User: The target is the PRC barrel domain of ribosome maturation factor RimM from Corynebacterium efficiens, and the binder is a nanobody.

Target: EEGFYDHELEGLRIIHDGADIGVVTGVMHGPAGEILEVELTSGKEVLIPFVHAIVPEVDLEAGTATITPPDGL

Starting design: QVQLQESGGGLVQPGGSLRLSCAASGFTTDNDIFSWVRQAPGEGREWVSSIRYADGAAYYADSVKGRFTIARDNVKNTLYLLMDSLKSDDTAVYYCAKFHYVPRYGWWEVYWGQGTQVTVSS

A model of the two together, with the target as the first chain:
Amino acid sequence: EEGFYDHELEGLRIIHDGADIGVVTGVMHGPAGEILEVELTSGKEVLIPFVHAIVPEVDLEAGTATITPPDGL
Amino acid sequence: QVQLQESGGGLVQPGGSLRLSCAASGFTTDNDIFSWVRQAPGEGREWVSSIRYADGAAYYADSVKGRFTIARDNVKNTLYLLMDSLKSDDTAVYYCAKFHYVPRYGWWEVYWGQGTQVTVSS
Repeated sequence: EEGFYDHELEGLRIIHDGADIGVVTGVMHGPAGEILEVELTSGKEVLIPFVHAIVPEVDLEAGTATITPPDGL
Repeated sequence: QVQLQESGGGLVQPGGSLRLSCAASGFTTDNDIFSWVRQAPGEGREWVSSIRYADGAAYYADSVKGRFTIARDNVKNTLYLLMDSLKSDDTAVYYCAKFHYVPRYGWWEVYWGQGTQVTVSS
């Protein structure tokens, strides 16, 4: 349970390794919970599961959400 | 390039039926899921149904289970959504989408169609 309204998440900058890599453009409500719709700075759209293991930190005052990519290797 | 084009939307009375189609082109892999996602005015996107390319497994949101059927014709590379027993709450723009899982980053690259309007009104 994330405890955030959709409008609080929209517009957050996505931070990875200290760098702004994209922006939350929306929130999709899927079968396993909330999924962040993100436009990367490259222009590509990605979906990021809004779970603590992947998005450990949200700072509404700073307007950021920090991601930690899961172990995929 | 992945391209998706929806068709089949329209105006229908409550209790009616529609079939949406989505013609797809571009790459397809075993990491792909094809989905229908809808968005009503002033709301976020709502996942409706998905079908996994690798094995054809189909999944449905609770709000549409038993009324909607997702299917994919692998030869024509076309995704379908058969909608029965339509209700006013089903009114939305329906998007066809391909979700491509990228294991390295743990996220889904998404490719959207332009959407087709479904309006259920008495």

How does this design sit on the target?

Model: All structures and outcomes here are computed predictions, untested by experiment. Numbering is sequential along each chain, not by an antibody scheme.

The binder's CDR3 loop runs along a target strand, with Trp108 and Val110 making backbone hydrogen bonds to target Leu47 and Glu45. Binder Trp107 nestles among target Ile21, Leu40, Val46, Ile48 and Ile67, while binder Glu109 forms a salt bridge with target Lys44. From the binder's framework, Val37, Arg45 and Trp47 engage the target stretch from Met28 to Pro31, and Trp112 hydrogen-bonds to target Glu45.

Each trial is compared with the parent sequence, meaning the best design so far.

User: Would you expect E109W to destabilise the complex?

Model: Yes, the complex is likely destabilised. Tryptophan cannot replace binder Glu109's salt bridge to target Lys44. That may explain the loss, although the variant has no reliable pose to inspect.

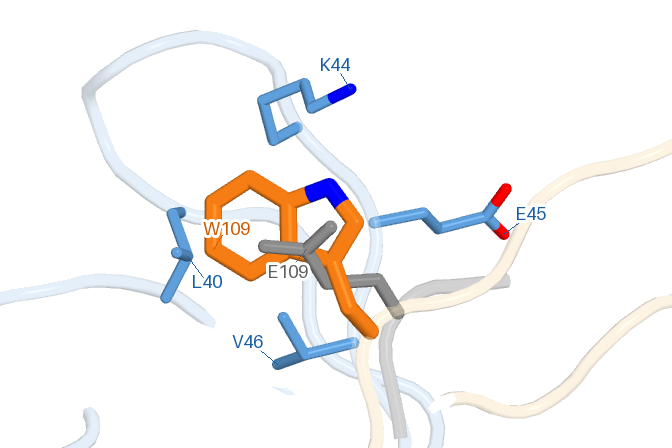
E109W near target Lys44, with the old side chain gray, the new one orange and target residues blue. Dashes in these pictures mark polar contacts in a single prediction; the description keeps to bonds found in a majority of the models.

User: Verdict on R104E+W108F?

Model: Predicted to be beneficial, so this becomes the parent sequence. Binder Phe108 keeps tryptophan's backbone bond and packing with target Leu47, suggesting a smaller ring suffices. Binder position 104 merely shifts from grazing target Pro70 to grazing Leu73. These contacts don't explain the gain, and neither edit can be credited alone.

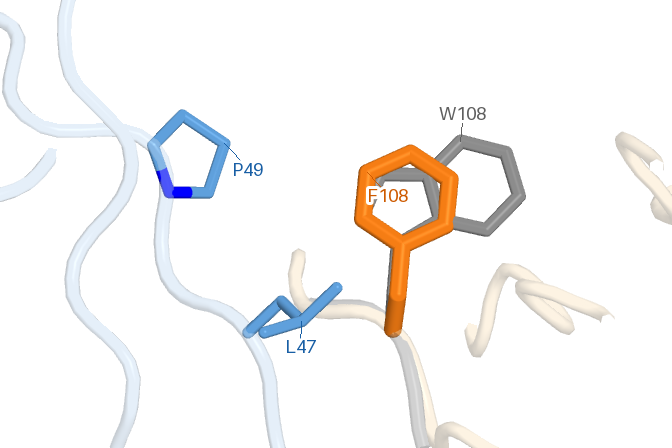
W108F beside target Leu47 and Pro49.

User: Classify binding after G106R+W107F+E109I as increased, decreased or unchanged.

Model: Decreased, by prediction. Binder Arg106 gains packing on target Ile54 and Pro70, a hydrogen bond to Ala53's backbone and a salt bridge to Asp71. However, binder Phe107 reaches only Val46 and Ile48 of the target's hydrophobic cluster, and binder Ile109 loses the bridge to target Lys44. The losses seem to outweigh the gains.

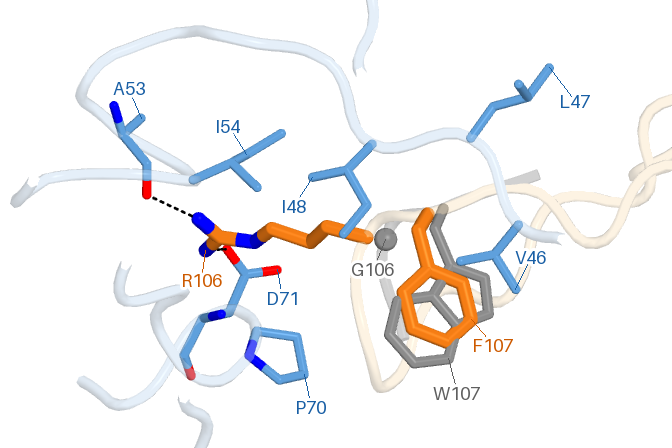
W107F and G106R with target Val46, Ile48, Ile54 and Asp71.

User: Does F108G gain or lose affinity compared with the parent sequence?

Model: It loses a great deal of predicted affinity. Binder Phe108 bonds to and rests against target Leu47, whereas the variant cannot be placed reliably. Glycine removes the side chain and probably loosens the backbone that pairs with the target strand.

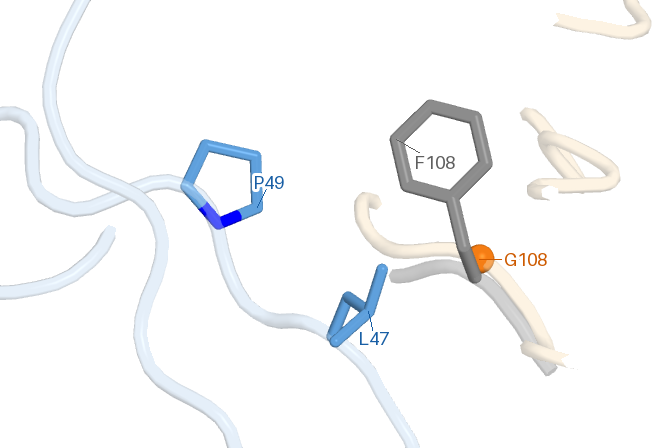
F108G beside target Leu47 and Pro49.

User: Would F99L+E104D destabilise the complex?

Model: No, stability likely stays about the same, and the parent sequence is kept. Binder Leu99 covers target Leu47 as phenylalanine does, so this contact apparently needs no ring. Binder position 104 remains acidic and peripheral.

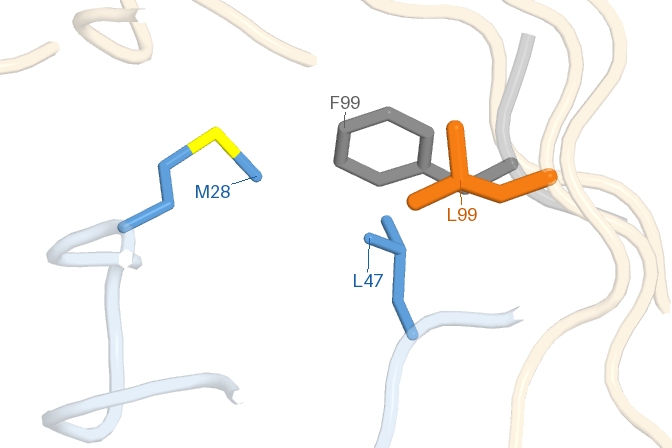
F99L with target Met28 and Leu47.

User: Verdict on I33Y?

Model: Beneficial in the predictions, and it is carried forward. Neither isoleucine nor tyrosine at this CDR1 position makes a lasting contact with the target, so the interface offers no explanation.

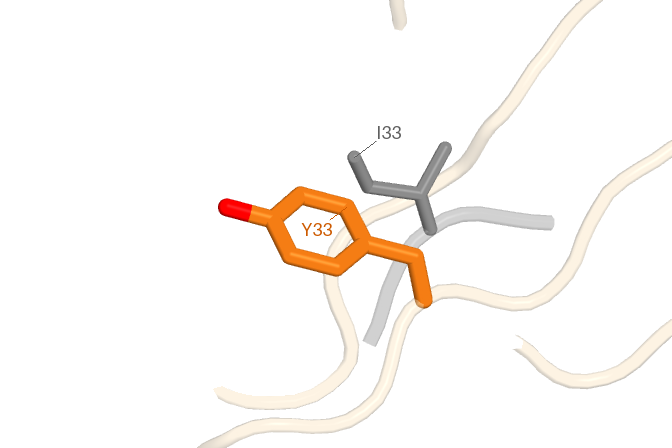
I33Y, with no target residue close enough to draw.

User: How would you classify binding with G106K+F108M+E109K?

Model: Sharply decreased, as modelled. No dependable pose shows whether binder position 108 keeps its bond to target Leu47. Binder Lys109 would put a positive charge beside target Lys44 in place of a salt bridge, a plausible penalty, though the other edits may contribute.

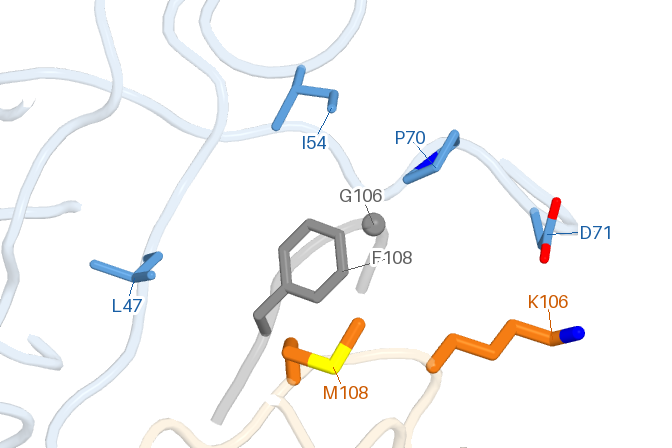
F108M and G106K laid onto the parent sequence's pose, near target Leu47, Ile54 and Pro70.

User: Does E109K+V110N gain or lose affinity?

Model: It is predicted to lose heavily. Besides reversing the charge facing target Lys44, it replaces binder Val110, which lies against target Glu45, Val46 and Leu47. Polar asparagine generally suits strands less well than valine, but with the pose uncertain, both reasons are inferences.

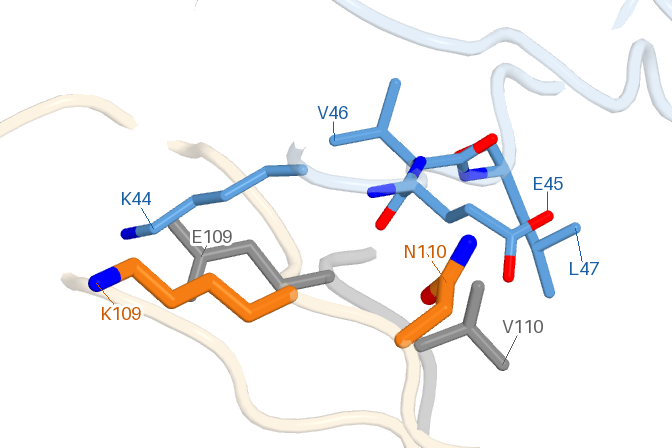
V110N and E109K laid onto the parent sequence's pose, along target Lys44 to Leu47.

User: Would you expect F99N+F108D+V110K to destabilise the complex?

Model: Yes, likely severely. Three hydrophobic binder residues around target Leu47 become polar or charged, and no clear pose emerges. Stripping water from such groups to bury them against leucine is probably costly.

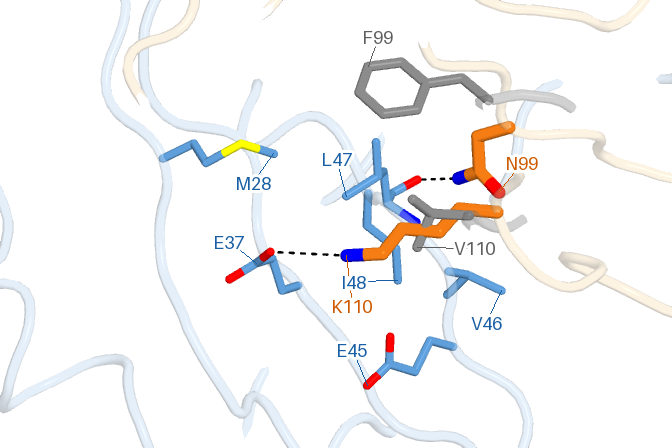
V110K and F99N with target Met28, Glu45, Val46 and Leu47.

User: Verdict on E104L+G106F?

Model: Neutral by prediction, so neither edit is kept. Binder Phe106 leans on target Ile54 and Pro70, which glycine only skims, and binder Leu104 stays marginal. The added packing brings no evident net benefit.

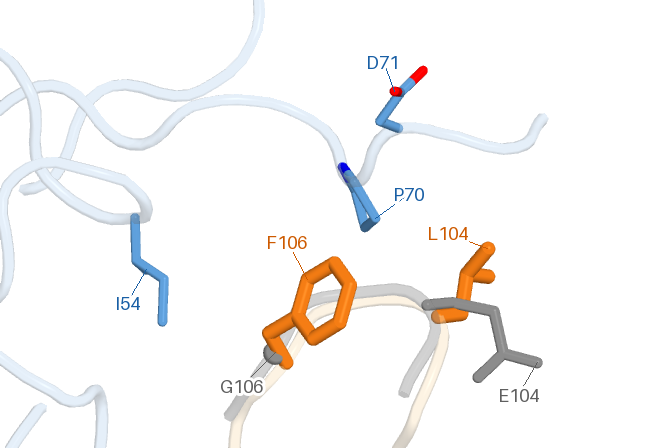
G106F and E104L near target Ile54, Pro70 and Asp71.

User: Classify the effect of Y101H on binding.

Model: Essentially unchanged, as computed, and the parent sequence stands. Although binder position 101 lies in CDR3, neither ring steadily engages the target.

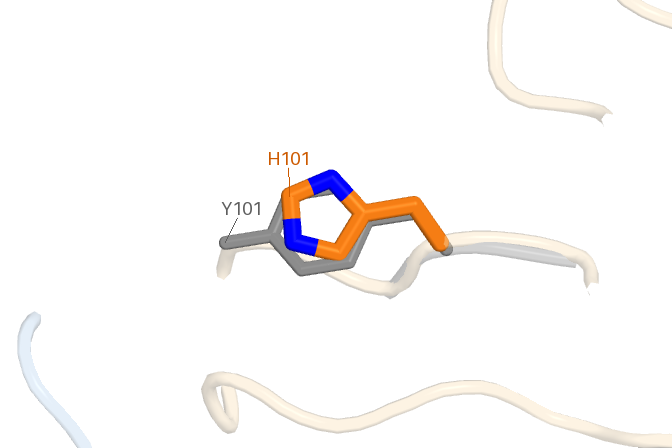
Y101H, with no target residue within drawing range.

User: Does T28A gain or lose affinity?

Model: Neither; predicted affinity is conserved, and the edit is set aside. This binder CDR1 position has no persistent target contact before or after, so trimming it presumably costs little.

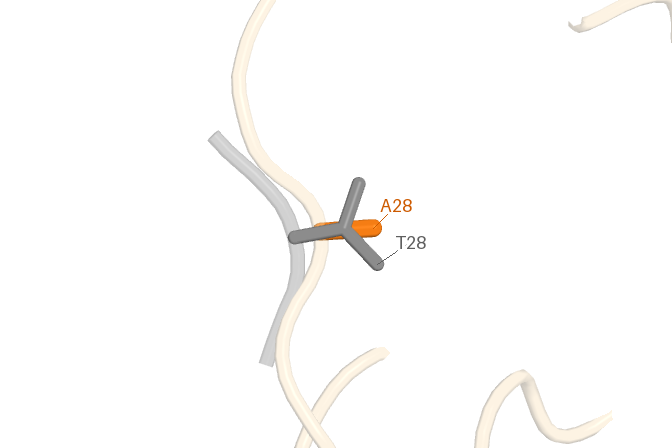
T28A, with no target residue near enough to show.

User: Would F99W+F108N destabilise the complex?

Model: Yes, a large destabilisation is expected. Yet binder Trp99 still meets target Met28 and Leu47, and binder Asn108 retains the backbone bond to Leu47, so the contacts don't account for it. Tryptophan's bulk or asparagine's weaker strand preference could be responsible.

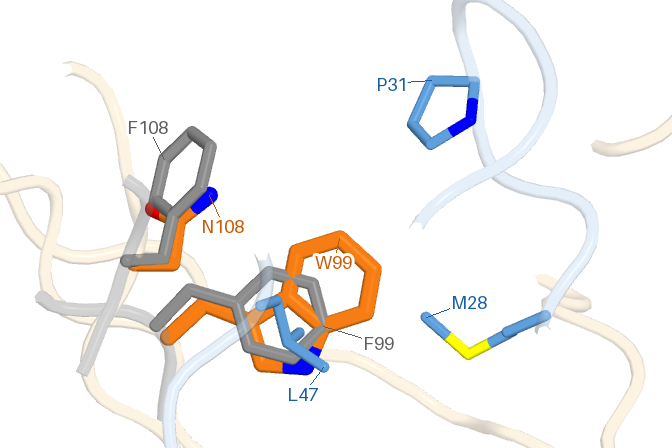
F99W and F108N with target Met28, Pro31 and Leu47.

User: Verdict on F99W+Y105L+F108Y?

Model: Predicted to be detrimental. Binder Tyr105 rests on target His16 and Pro69, while leucine only brushes Pro69. Binder Trp99 preserves its position's contacts, and binder Tyr108 and Trp47 gain packing on target Leu47 and Met28, respectively. However, both framework backbone bonds to target His29 disappear, as does binder Val110's packing on target Glu45, suggesting the nanobody sits differently.

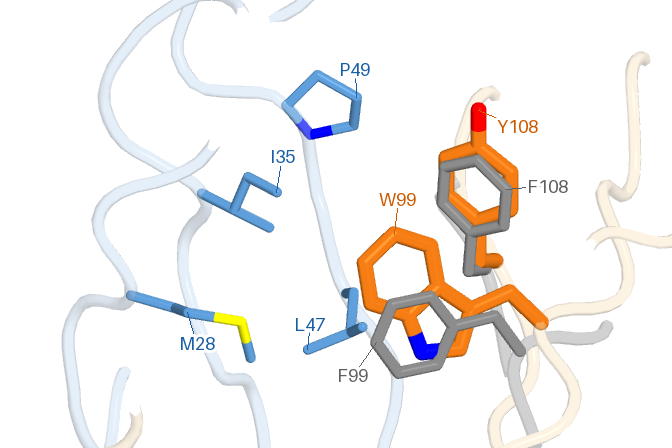
F108Y and F99W with target Met28, Ile35, Leu47 and Pro49.

User: Is binding increased, decreased or unchanged by A58K+Y105F?

Model: About unchanged in the predictions, so the parent sequence stays. Binder Phe105 keeps target His16 while losing Pro69, suggesting the hydroxyl is dispensable. Binder position 58, in CDR2, has no stable target contact either way.

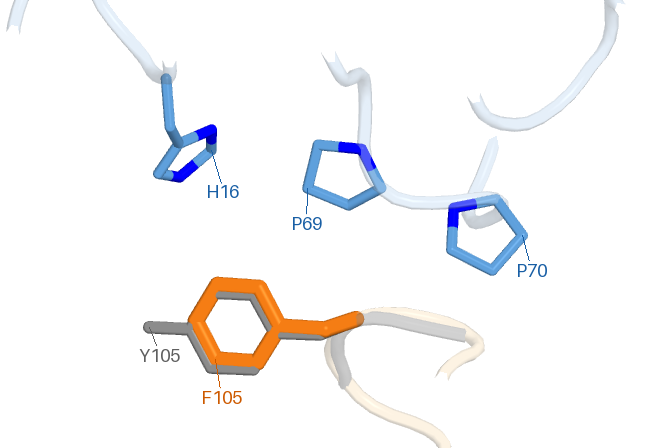
Y105F with target His16, Pro69 and Pro70.

User: Does T28A+F99M+Y101H gain or lose affinity?

Model: It gains predicted affinity and becomes the parent sequence. Binder Met99 stays against target Leu47 but gives up target Met28, while binder Ala28 and His101 make no steady contact. Those two edits are each neutral alone, which points toward flexible methionine fitting better, though a combined effect remains possible.

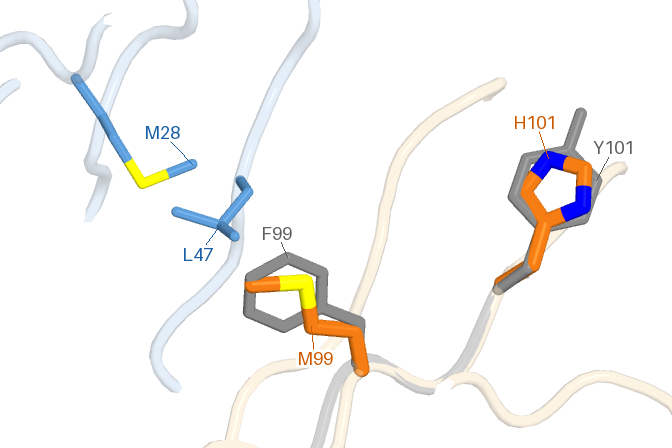
F99M and Y101H, shown with target Met28 and Leu47.

User: Would you expect M99L+Y105T to destabilise the complex?

Model: Yes, it is likely destabilised. Binder Leu99 maintains contact with target Leu47, but binder Thr105 loses target His16 and only skims Pro69 and Pro70. The missing ring is a reasonable suspect, although replacing methionine may also matter.

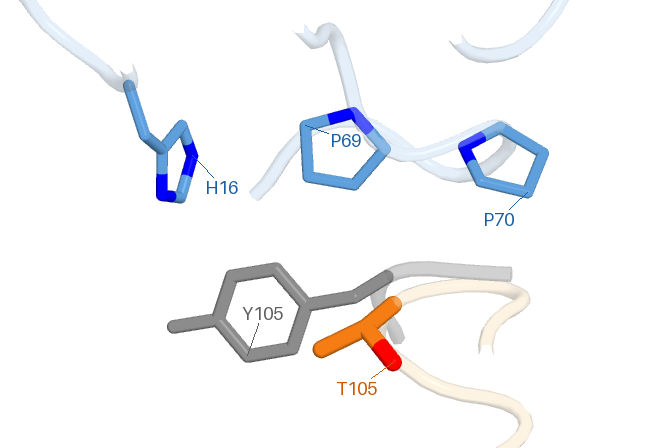
Y105T with target His16, Pro69 and Pro70.

User: Verdict on Y105N+F108E?

Model: Detrimental, as modelled. Binder Asn105 gives up the packing against target His16. Binder Glu108 preserves the backbone bond to target Leu47 but brings a charge near that nonpolar side chain. Either edit could contribute.

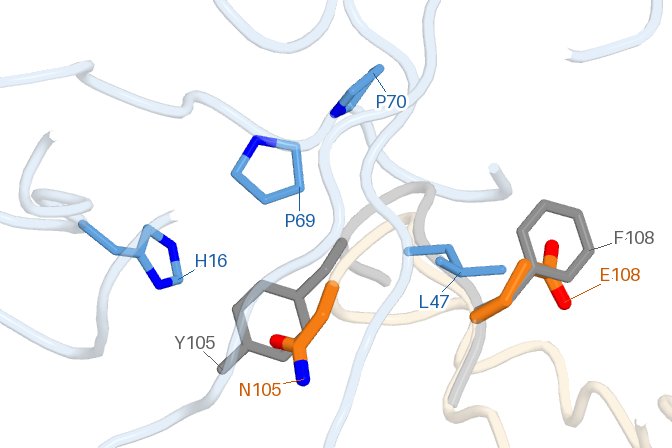
F108E and Y105N with target His16, Leu47 and Pro69.

User: Classify the effect of P103A+G106L+V110T on binding.

Model: Greatly decreased, by prediction. Binder Thr110 adds a hydrogen bond to target Glu45's backbone but loses packing on Glu45 and Val46. Binder Leu106 gains contact with target Ile54 and Pro70, and binder position 103 still hardly reaches Pro70. Polarity at 110 may hurt, or replacing proline and glycine may reshape the loop.

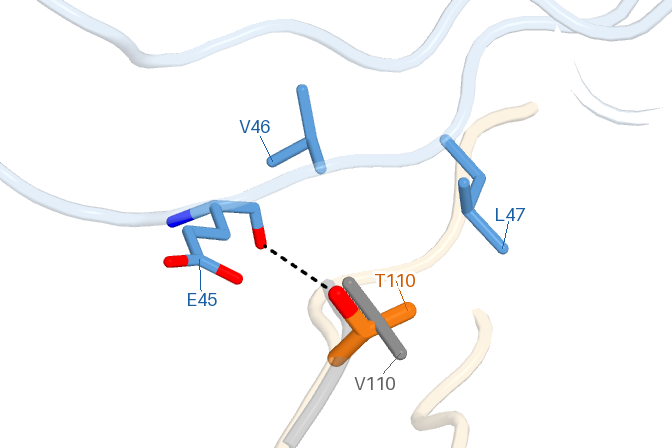
V110T against target Glu45, Val46 and Leu47.

User: Which design ranks best overall?

Model: The one carrying T28A+I33Y+F99M+Y101H+R104E+W108F. It is predicted to bind far better than the start, with a confidently modelled interface.

Final design: QVQLQESGGGLVQPGGSLRLSCAASGFATDNDYFSWVRQAPGEGREWVSSIRYADGAAYYADSVKGRFTIARDNVKNTLYLLMDSLKSDDTAVYYCAKMHHVPEYGWFEVYWGQGTQVTVSS

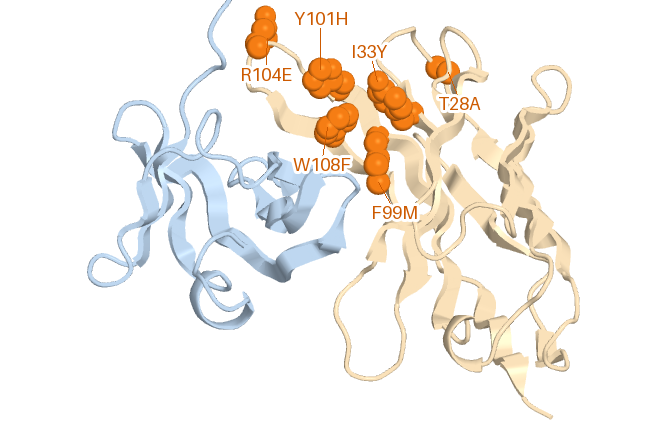
The final complex, with the target pale blue, the binder pale orange and side chains differing from the start as orange spheres.

User: What does this target want from a binder?

Model: The predictions favor backbone pairing at two sites: binder positions 108 and 110 with target Leu47 and Glu45, and binder Arg45 and Trp47 with target His29.

Along the binder's CDR3, they favor tryptophan at 107 for the target's hydrophobic cluster, phenylalanine at 108, glutamate at 109 opposite target Lys44, and valine at 110. Binder position 99 suits a nonpolar side chain such as methionine against target Leu47, and 105 an aromatic ring against target His16. Binder Tyr33 helps without an evident contact.

Many of these preferences are inferred from combined edits. With that caution, the predictions argue against glycine at 108, removing the acid at 109, shrinking 107, dropping the ring at 105, or placing strongly polar side chains around target Leu47. No variant with extra contacts at 106 comes out ahead, so they favor preserving the strand pairing and its hydrophobic surroundings first.